Researcher: An arginine juts from a helix at the binding site of our target, a DUF4351 domain-containing protein from an unclassified Synechocystis.

The target sequence is: MLQGIERGQKSLLLKQIRHRFGELNAVNLSRIDILTVPQLEQLGEVLLDCSDFAELEQWLAAQSETPERKI

The starting nanobody is: QVQLQESGGGLVQPGGSLRLSCAASGTDFDFDLVGWYRQAPGKERELVASIEDYSSISYAESVEGRFTISRDNVKNTLYLQMNSLKPEDTAMYYCRDFLSSSWGQGTQVTVSS

This is the structural model for those sequences.
Amino acid sequence: MLQGIERGQKSLLLKQIRHRFGELNAVNLSRIDILTVPQLEQLGEVLLDCSDFAELEQWLAAQSETPERKI
Amino acid sequence: QVQLQESGGGLVQPGGSLRLSCAASGTDFDFDLVGWYRQAPGKERELVASIEDYSSISYAESVEGRFTISRDNVKNTLYLQMNSLKPEDTAMYYCRDFLSSSWGQGTQVTVSS
């Protein structure tokens, strides 16, 4: 169940981003790939609200700046 | 559940070449968006190359021009051709299926004189 939800969210979000902004570079693609389910939900809201790719990139970078590892 | 198995790693001198392979199997496999990550000791995994469909390929800037990702959809196999290898390419290399969130076990690449 949760795996299917994550797959659906990630697939849809990637298609929407590519449609609006074109191809993602490796850094931004990896930032999206590793998002948790709550972060993917947040990305959906950010994507609806953002005006340009720079705003989206800033949000993605902010998710990566807090390296909360489960060490 | 998807299973990914990497191979082709090894020890190579600077300037050398290696070709990595990732064999995919499983009943839920969807090879639509796949790629290679690497992780050097003490660092986070970084995406090295990805391929979506037949036309959407991304490379990390540090490997562009030296690495080539490809896939064989008949064999369900993902490849990474690595040329002009440098010591900074030393890492464990992992195959990744983005949509199933699956990782392989990793294959070690060591570039050392």

How do they meet?

Modeller: All structures and changes in binding here are predicted, not measured. Numbering runs sequentially along each chain, with no antibody scheme. That arginine, target R18, forms a salt bridge with binder E52 in CDR2. Binder D30 in CDR1 pairs with target R7, and binder R96 in CDR3 with target D33. The binder's framework joins in, with Y37 and L47 covering target A26, L29, S30 and D33. Each round builds on the template, the best design so far.

Researcher: Characterise the effect of D30->R/L33->F/S58->H on binding.

Modeller: Unfavourable: predicted binding suffers. In the template, binder D30 pairs with target R7, binder L33 in CDR1 grazes target L14, and binder S58 in CDR2 hydrogen-bonds to the backbone of target L24. The variant cannot be placed reliably. The new arginine might repel target R7, but no mutation can be singled out.

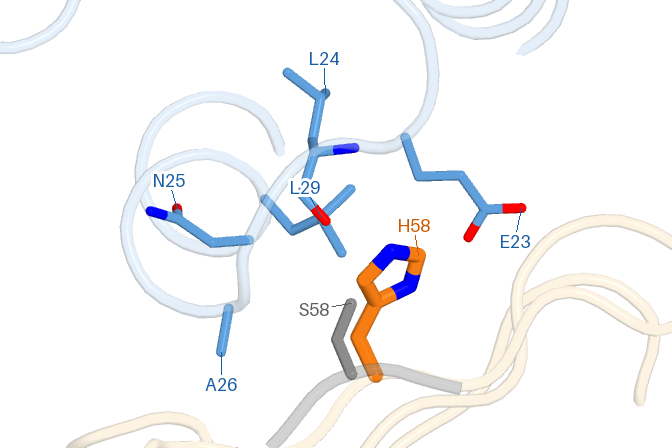
Binder S58->H near target L24, N25 and A26, with the old side chain gray, the new one orange and target residues blue. Each close-up shows one of several predicted models, with close polar atoms joined by dashes; some don't hold up in repeat predictions, and the text doesn't count them.

Researcher: How does S58->H/R96->K/L99->D change affinity?

Modeller: It is predicted to lower it sharply, and the new contacts are uncertain. In the template's CDR3, R96 pairs with target D33 and L99 lies against target R7, K10 and S11. Lysine may not reproduce arginine's broad hydrogen-bonding tip, while aspartate gives up leucine's nonpolar surface.

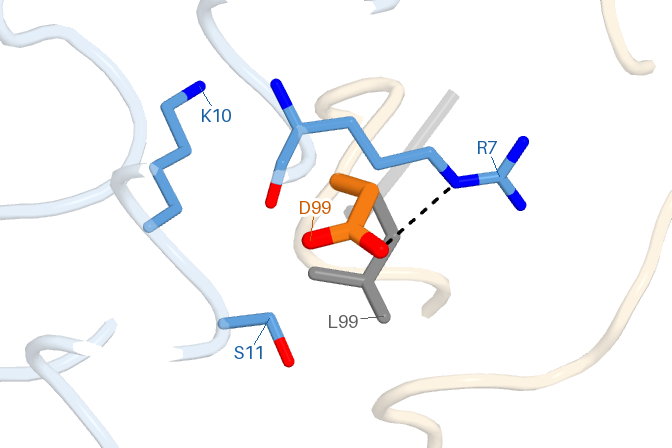
Binder L99->D beside target R7, K10 and S11.

Researcher: Can the F98->I variant out-bind the template?

Modeller: No, it ties in the prediction, so the template stays. This CDR3 residue keeps its backbone hydrogen bond to target K10 and its contact with target D33, so the aromatic ring seems dispensable. Binder I98 and L33 both pick up contact with target L29, to no clear benefit.

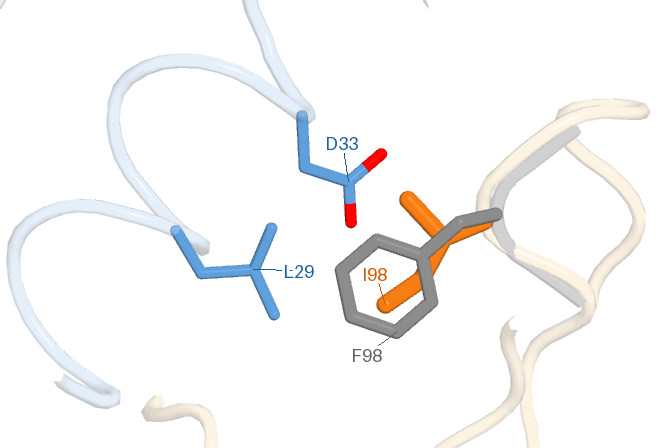
Binder F98->I beside target L29 and D33.

Researcher: Is D30->Q/E52->D/R96->W a gain-of-affinity change?

Modeller: No, it greatly reduces predicted affinity. The original residues form salt bridges with target R7, R18 and D33 respectively, and the variant finds no dependable pose. Removing two charges and shortening the reach of another plausibly undoes that pairing, and tryptophan adds considerable bulk.

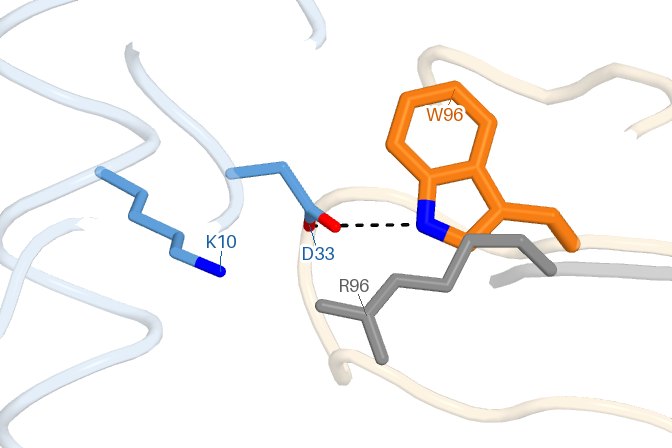
Binder R96->W beside target K10 and D33.

Researcher: What is the effect of D28->E/S50->R/F98->L on binding?

Modeller: Strongly unfavourable in the model. Binder D28 in CDR1 only skims target R7, as binder S50 in CDR2 does target L29, while binder F98 meets target K10 and D33. The new arrangement is unresolved. A long, charged arginine may fit poorly beside the target's leucine, though that is only an inference.

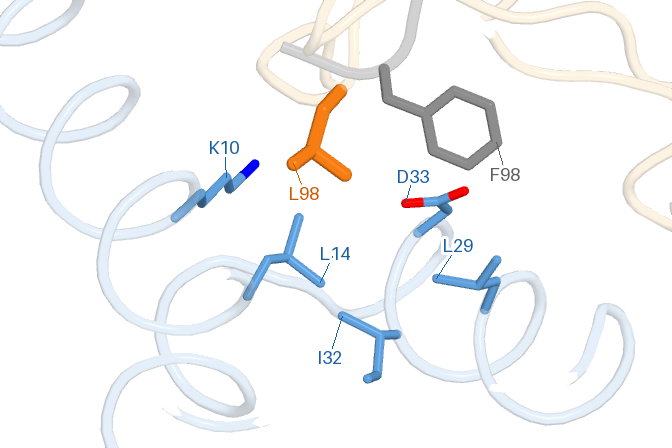
Binder F98->L among target K10, L14, L29 and D33.

Researcher: What does D28->N/S58->A/F98->N do to affinity?

Modeller: It lowers computed affinity, leaving no trustworthy pose. Alanine lacks the hydroxyl that binder S58 offers the backbone of target L24, and asparagine at binder 98 has less surface to lay against target D33. Binder D28 has little contact to lose. The starting design remains the template.

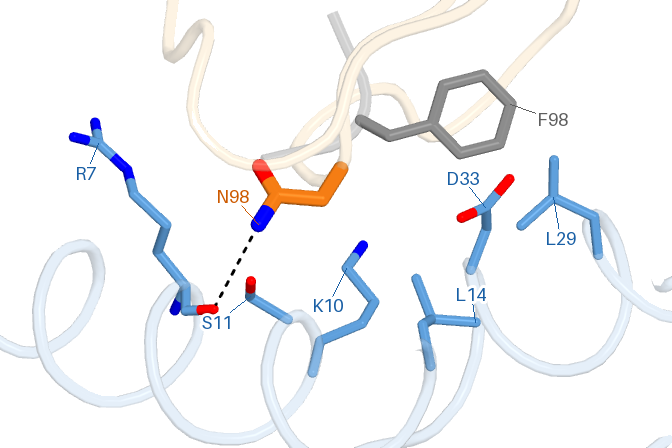
Binder F98->N among target K10, L14, L29 and D33.

Researcher: Can D30->G bind more tightly than the template?

Modeller: No, the two are predicted to tie. Glycine gives up the salt bridge to target R7 and makes no lasting contact in its place. That bridge apparently contributes little, perhaps because water serves those charges nearly as well.

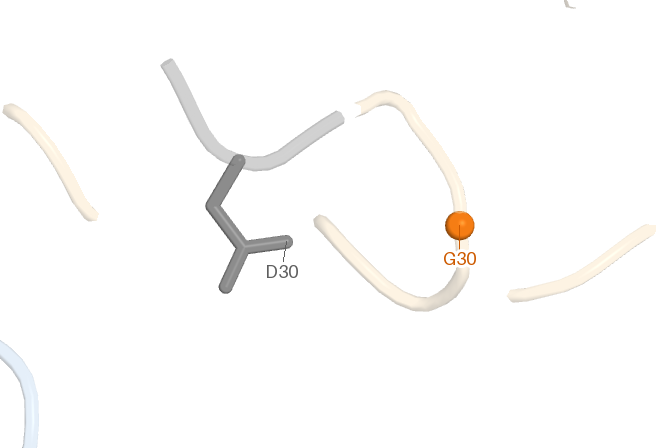
Binder D30->G, with the old binder laid onto the new pose and no target residue near enough to draw.

Researcher: Is S58->I a gain-of-affinity mutation?

Modeller: Yes, predicted affinity improves, and this becomes the template. Serine's hydrogen bond to the backbone of target L24 gives way to isoleucine resting against target N25 and A26. Where this target loop enters a helix, nonpolar coverage seems worth more than the polar bond.

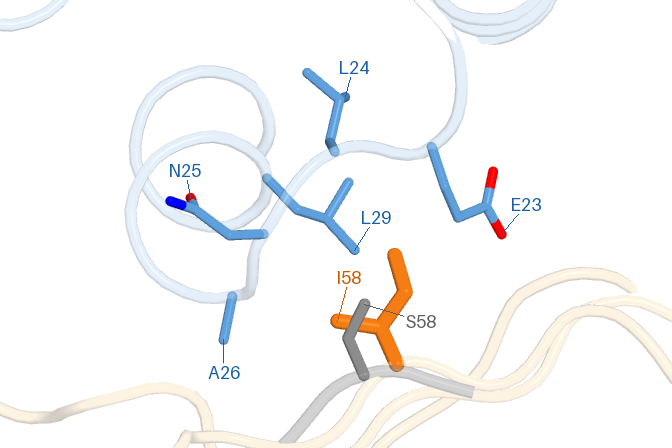
Binder S58->I beside target L24, N25 and A26.

Researcher: Describe the effect of I57->M/R96->I/L99->F on binding.

Modeller: Unfavourable: modelled binding suffers badly, and the variant's placement is unclear. In the template, I57 in CDR2 has no stable contact and L99 touches target K10 and S11. Isoleucine cannot replace the salt bridge from binder R96 to target D33, which makes that mutation a likely but unproven cause.

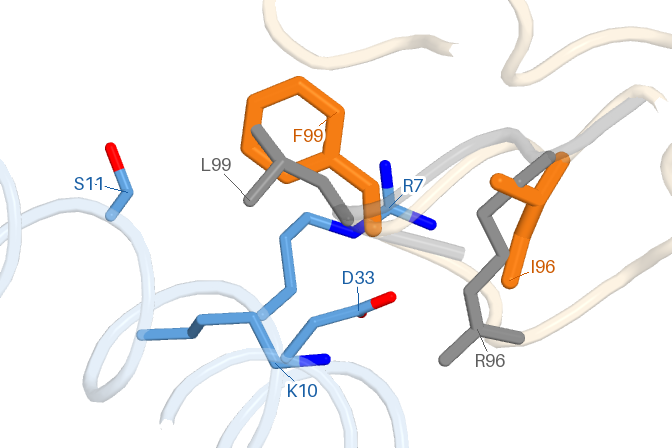
Binder L99->F and R96->I near target R7, K10, S11 and D33, with the variant laid onto the template's pose.

Researcher: How does L99->I change affinity?

Modeller: It is expected to leave it about unchanged, and leucine stays. The side chain keeps target S11 and trades target K10 for R7, while binder S101 loses its hydrogen bond to target E6. Either aliphatic shape seems adequate on this helix face.

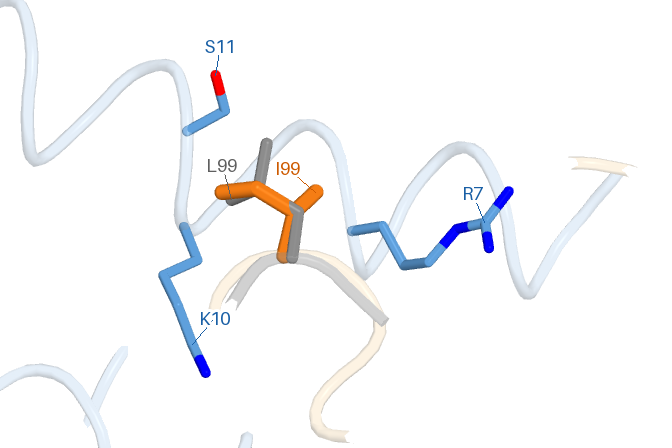
Binder L99->I beside target R7, K10 and S11.

Researcher: Can the D30->Q variant out-bind the template?

Modeller: No, it is another predicted tie. Aspartate both leans on target R7 and pairs with its charge, whereas glutamine hardly reaches it. Together with the glycine result, this suggests that binder position 30 needs no acid.

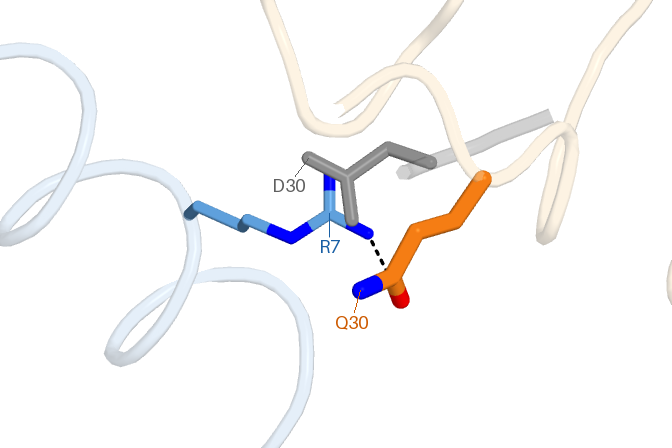
Binder D30->Q beside target R7.

Researcher: Does E52->Q/S56->F/L99->W bring a gain in affinity?

Modeller: No, it reduces computed affinity. At binder 52, the salt bridge to target R18 becomes a hydrogen bond. Binder 56, also in CDR2, goes from grazing target E23 to grazing R18, and binder W99 meets target R7 and S11 instead of K10 and S11. Binder L47 loses target S30, and binder S101 its bonds to target E6 and K10. The larger rings may disturb the fit, but the causes cannot be separated.

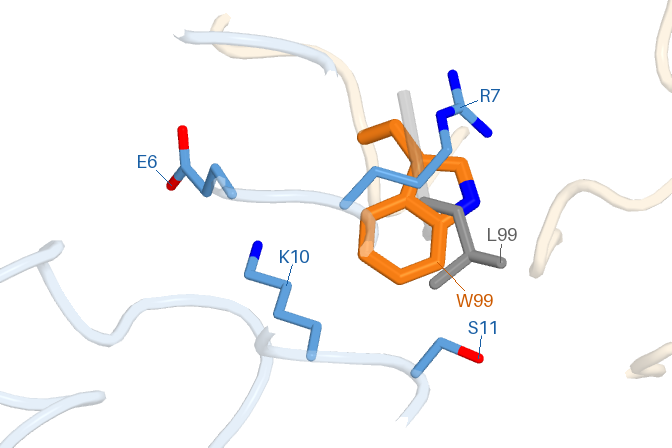
Binder L99->W beside target E6, R7, K10 and S11.

Researcher: Characterise what D30->Y/L33->F/S50->I does to binding.

Modeller: Neutral: predicted binding is essentially unaltered, so the template stands. Binder F33 lies against target L14 and K15, where leucine only brushes L14. Binder Y30 forfeits the bridge to target R7, and binder I50 still scarcely meets target L29. The pose shifts, pairing binder D53 with target R18 but bringing binder E52 against target L29 and near the like-charged E23. Binder L47 and S101 lose the same contacts as in the previous round. Gains and losses may cancel.

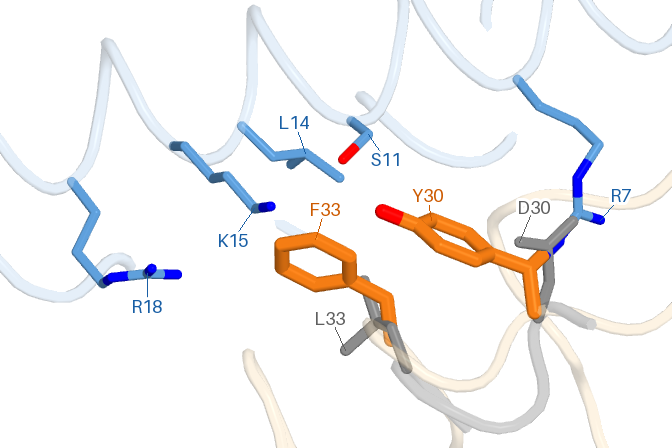
Binder L33->F and D30->Y near target R7, L14, K15 and R18.

Researcher: How does L33->Y/E52->L/S56->T alter affinity?

Modeller: It is predicted to raise it, and all three mutations enter the template. Binder Y33 settles against target L14 and hydrogen-bonds to target R18. Binder L52 exchanges glutamate's salt bridge for packing against target R18 and L29. Binder T56 bonds to R18 and sits more closely against target E23, while binder D53 takes over the charge pairing with R18. Arginine has a nonpolar stem and a polar tip, and this combination seems to suit both, though the credit belongs to the set.

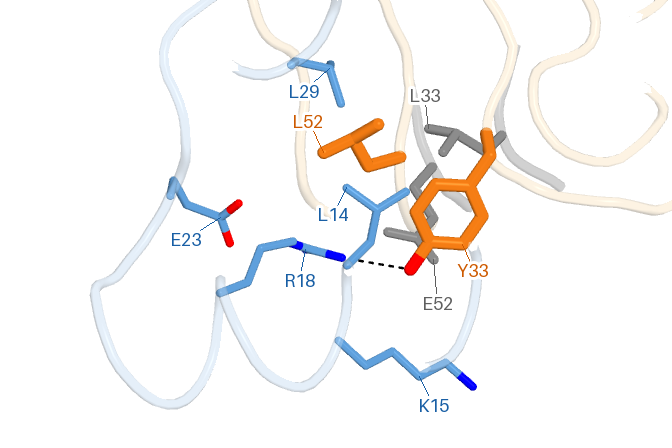
Binder E52->L and L33->Y among target L14, R18, E23 and L29.

Researcher: Can F31->L/L52->I/Y59->R out-bind that template?

Modeller: No, it falls short in the prediction. Binder 31 in CDR1 loses a faint touch on target R7, binder I52 keeps target R18 and L29, and binder 59 in CDR2 still just skims target A26. Binder T56 shifts its packing from target E23 to R18, and binder I58 adds target L24 and L29. These contacts do not explain the decline.

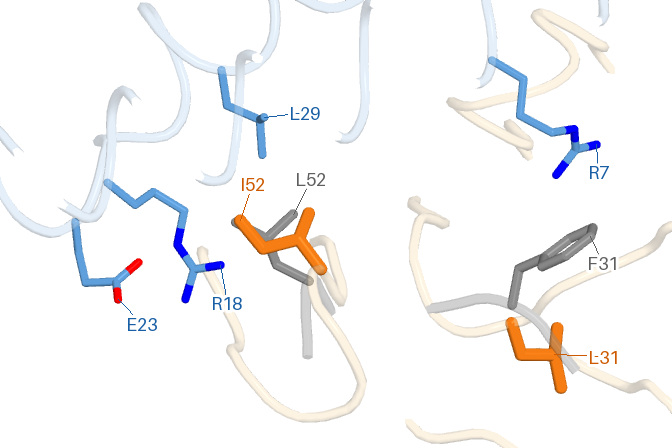
Binder L52->I and F31->L near target R7, R18, E23 and L29.

Researcher: Is S101->G a gain-of-affinity mutation?

Modeller: Yes, modelled affinity improves, and glycine is carried forward. This CDR3 serine hydrogen-bonds to target E6 and K10, whereas glycine makes no persistent contact, so the contacts do not account for the gain. Glycine might let the loop adopt a more comfortable backbone shape.

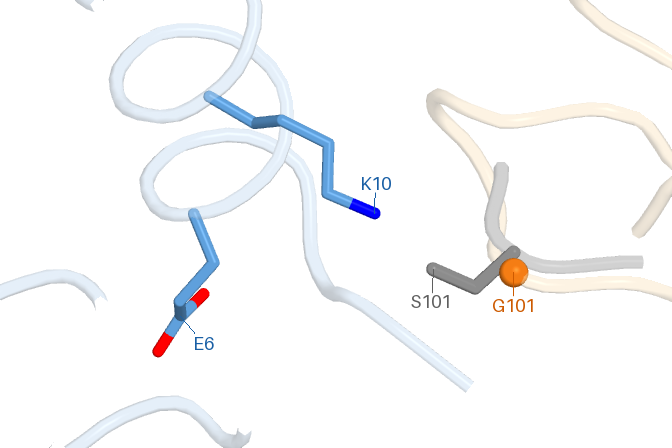
Binder S101->G beside target E6 and K10.

Researcher: What effect does Y54->G/I57->T/F98->I have on binding?

Modeller: A favourable one: predicted binding improves, making this the template. Binder positions 54 and 57 in CDR2 have no sustained target contact before or after. Binder I98 retains the backbone bond to target K10 and contact with D33, but releases target L29. Binder I58 gains target L24, and binder D53 loses its bridge to target R18. Since F98->I alone ties in the starting design, the gain may depend on the CDR2 mutations or the changed surroundings.

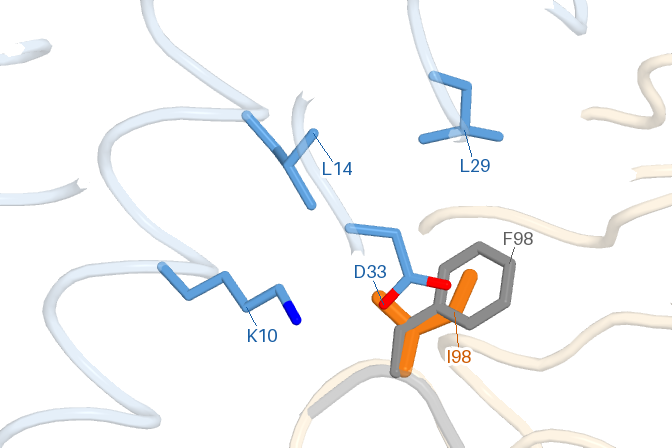
Binder F98->I among target K10, L14, L29 and D33.

Researcher: How does R96->K/I98->H/S100->Y change affinity?

Modeller: It is expected to lower it greatly. Binder R96 holds target D33 through a salt bridge, packing and a hydrogen bond to its backbone, and lysine keeps none of these. Binder S100 in CDR3 has a backbone-to-backbone bond with target L2, which tyrosine trades for contact with target R7. Binder H98 adds a bond to target D33 and contact with L29, and binder D97 and L99 engage target R7, evidently without compensating. Losing the arginine is a plausible cause.

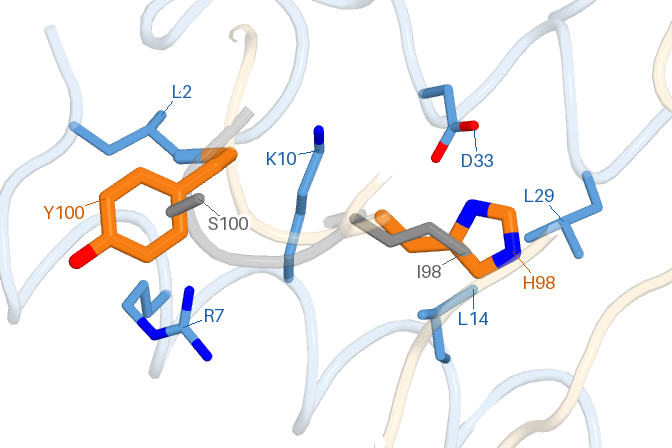
Binder I98->H and S100->Y near target L2, R7, L29 and D33.

Researcher: Which design comes out best overall?

Modeller: The one carrying L33->Y/E52->L/Y54->G/S56->T/I57->T/S58->I/F98->I/S101->G. It is predicted to bind far better than the start, with a confidently modelled interface.

Its sequence is: QVQLQESGGGLVQPGGSLRLSCAASGTDFDFDYVGWYRQAPGKERELVASILDGSTTIYAESVEGRFTISRDNVKNTLYLQMNSLKPEDTAMYYCRDILSGSWGQGTQVTVSS

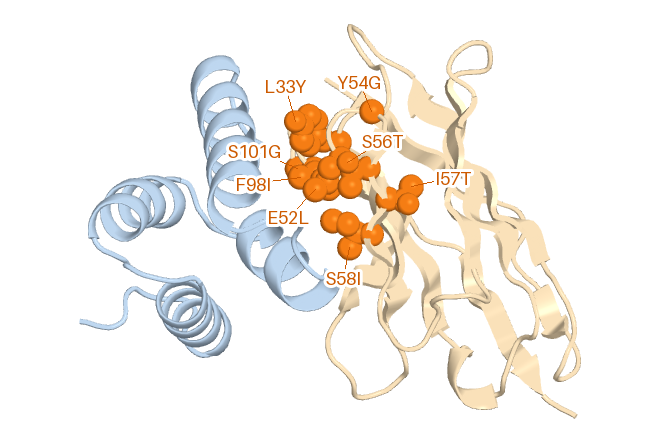
The whole final complex, with the target pale blue, the binder pale orange and side chains that differ from the start as orange spheres.

Researcher: What does this target want from a binder?

Modeller: The predictions favour nonpolar coverage around target R18, with a hydroxyl for its tip. Binder Y33 covers target L14, binder L52 lies against target R18 and L29, and binder T56 supplies the hydrogen bond, although these are supported only as a group. Two choices help individually: isoleucine at binder 58, against target L24 to A26, and glycine at binder 101.

They also favour keeping binder R96 on target D33, despite the like charge of target K10 nearby. Every variant replacing it, even with lysine, fares far worse in the model, though each carries other mutations too. Aliphatic side chains suit binder 98 and 99, while the backbones of binder 98 and 100 bond to target K10 and L2. Framework Y37 and L47 remain against the target helix around S30, with no alternatives tried.

The acid at binder 30 appears optional. Arginine at binder 50, histidine at 58, polar residues at 98, and acidic or aromatic residues at 99 appear only in combinations predicted to bind worse, so the predictions lean toward avoiding them.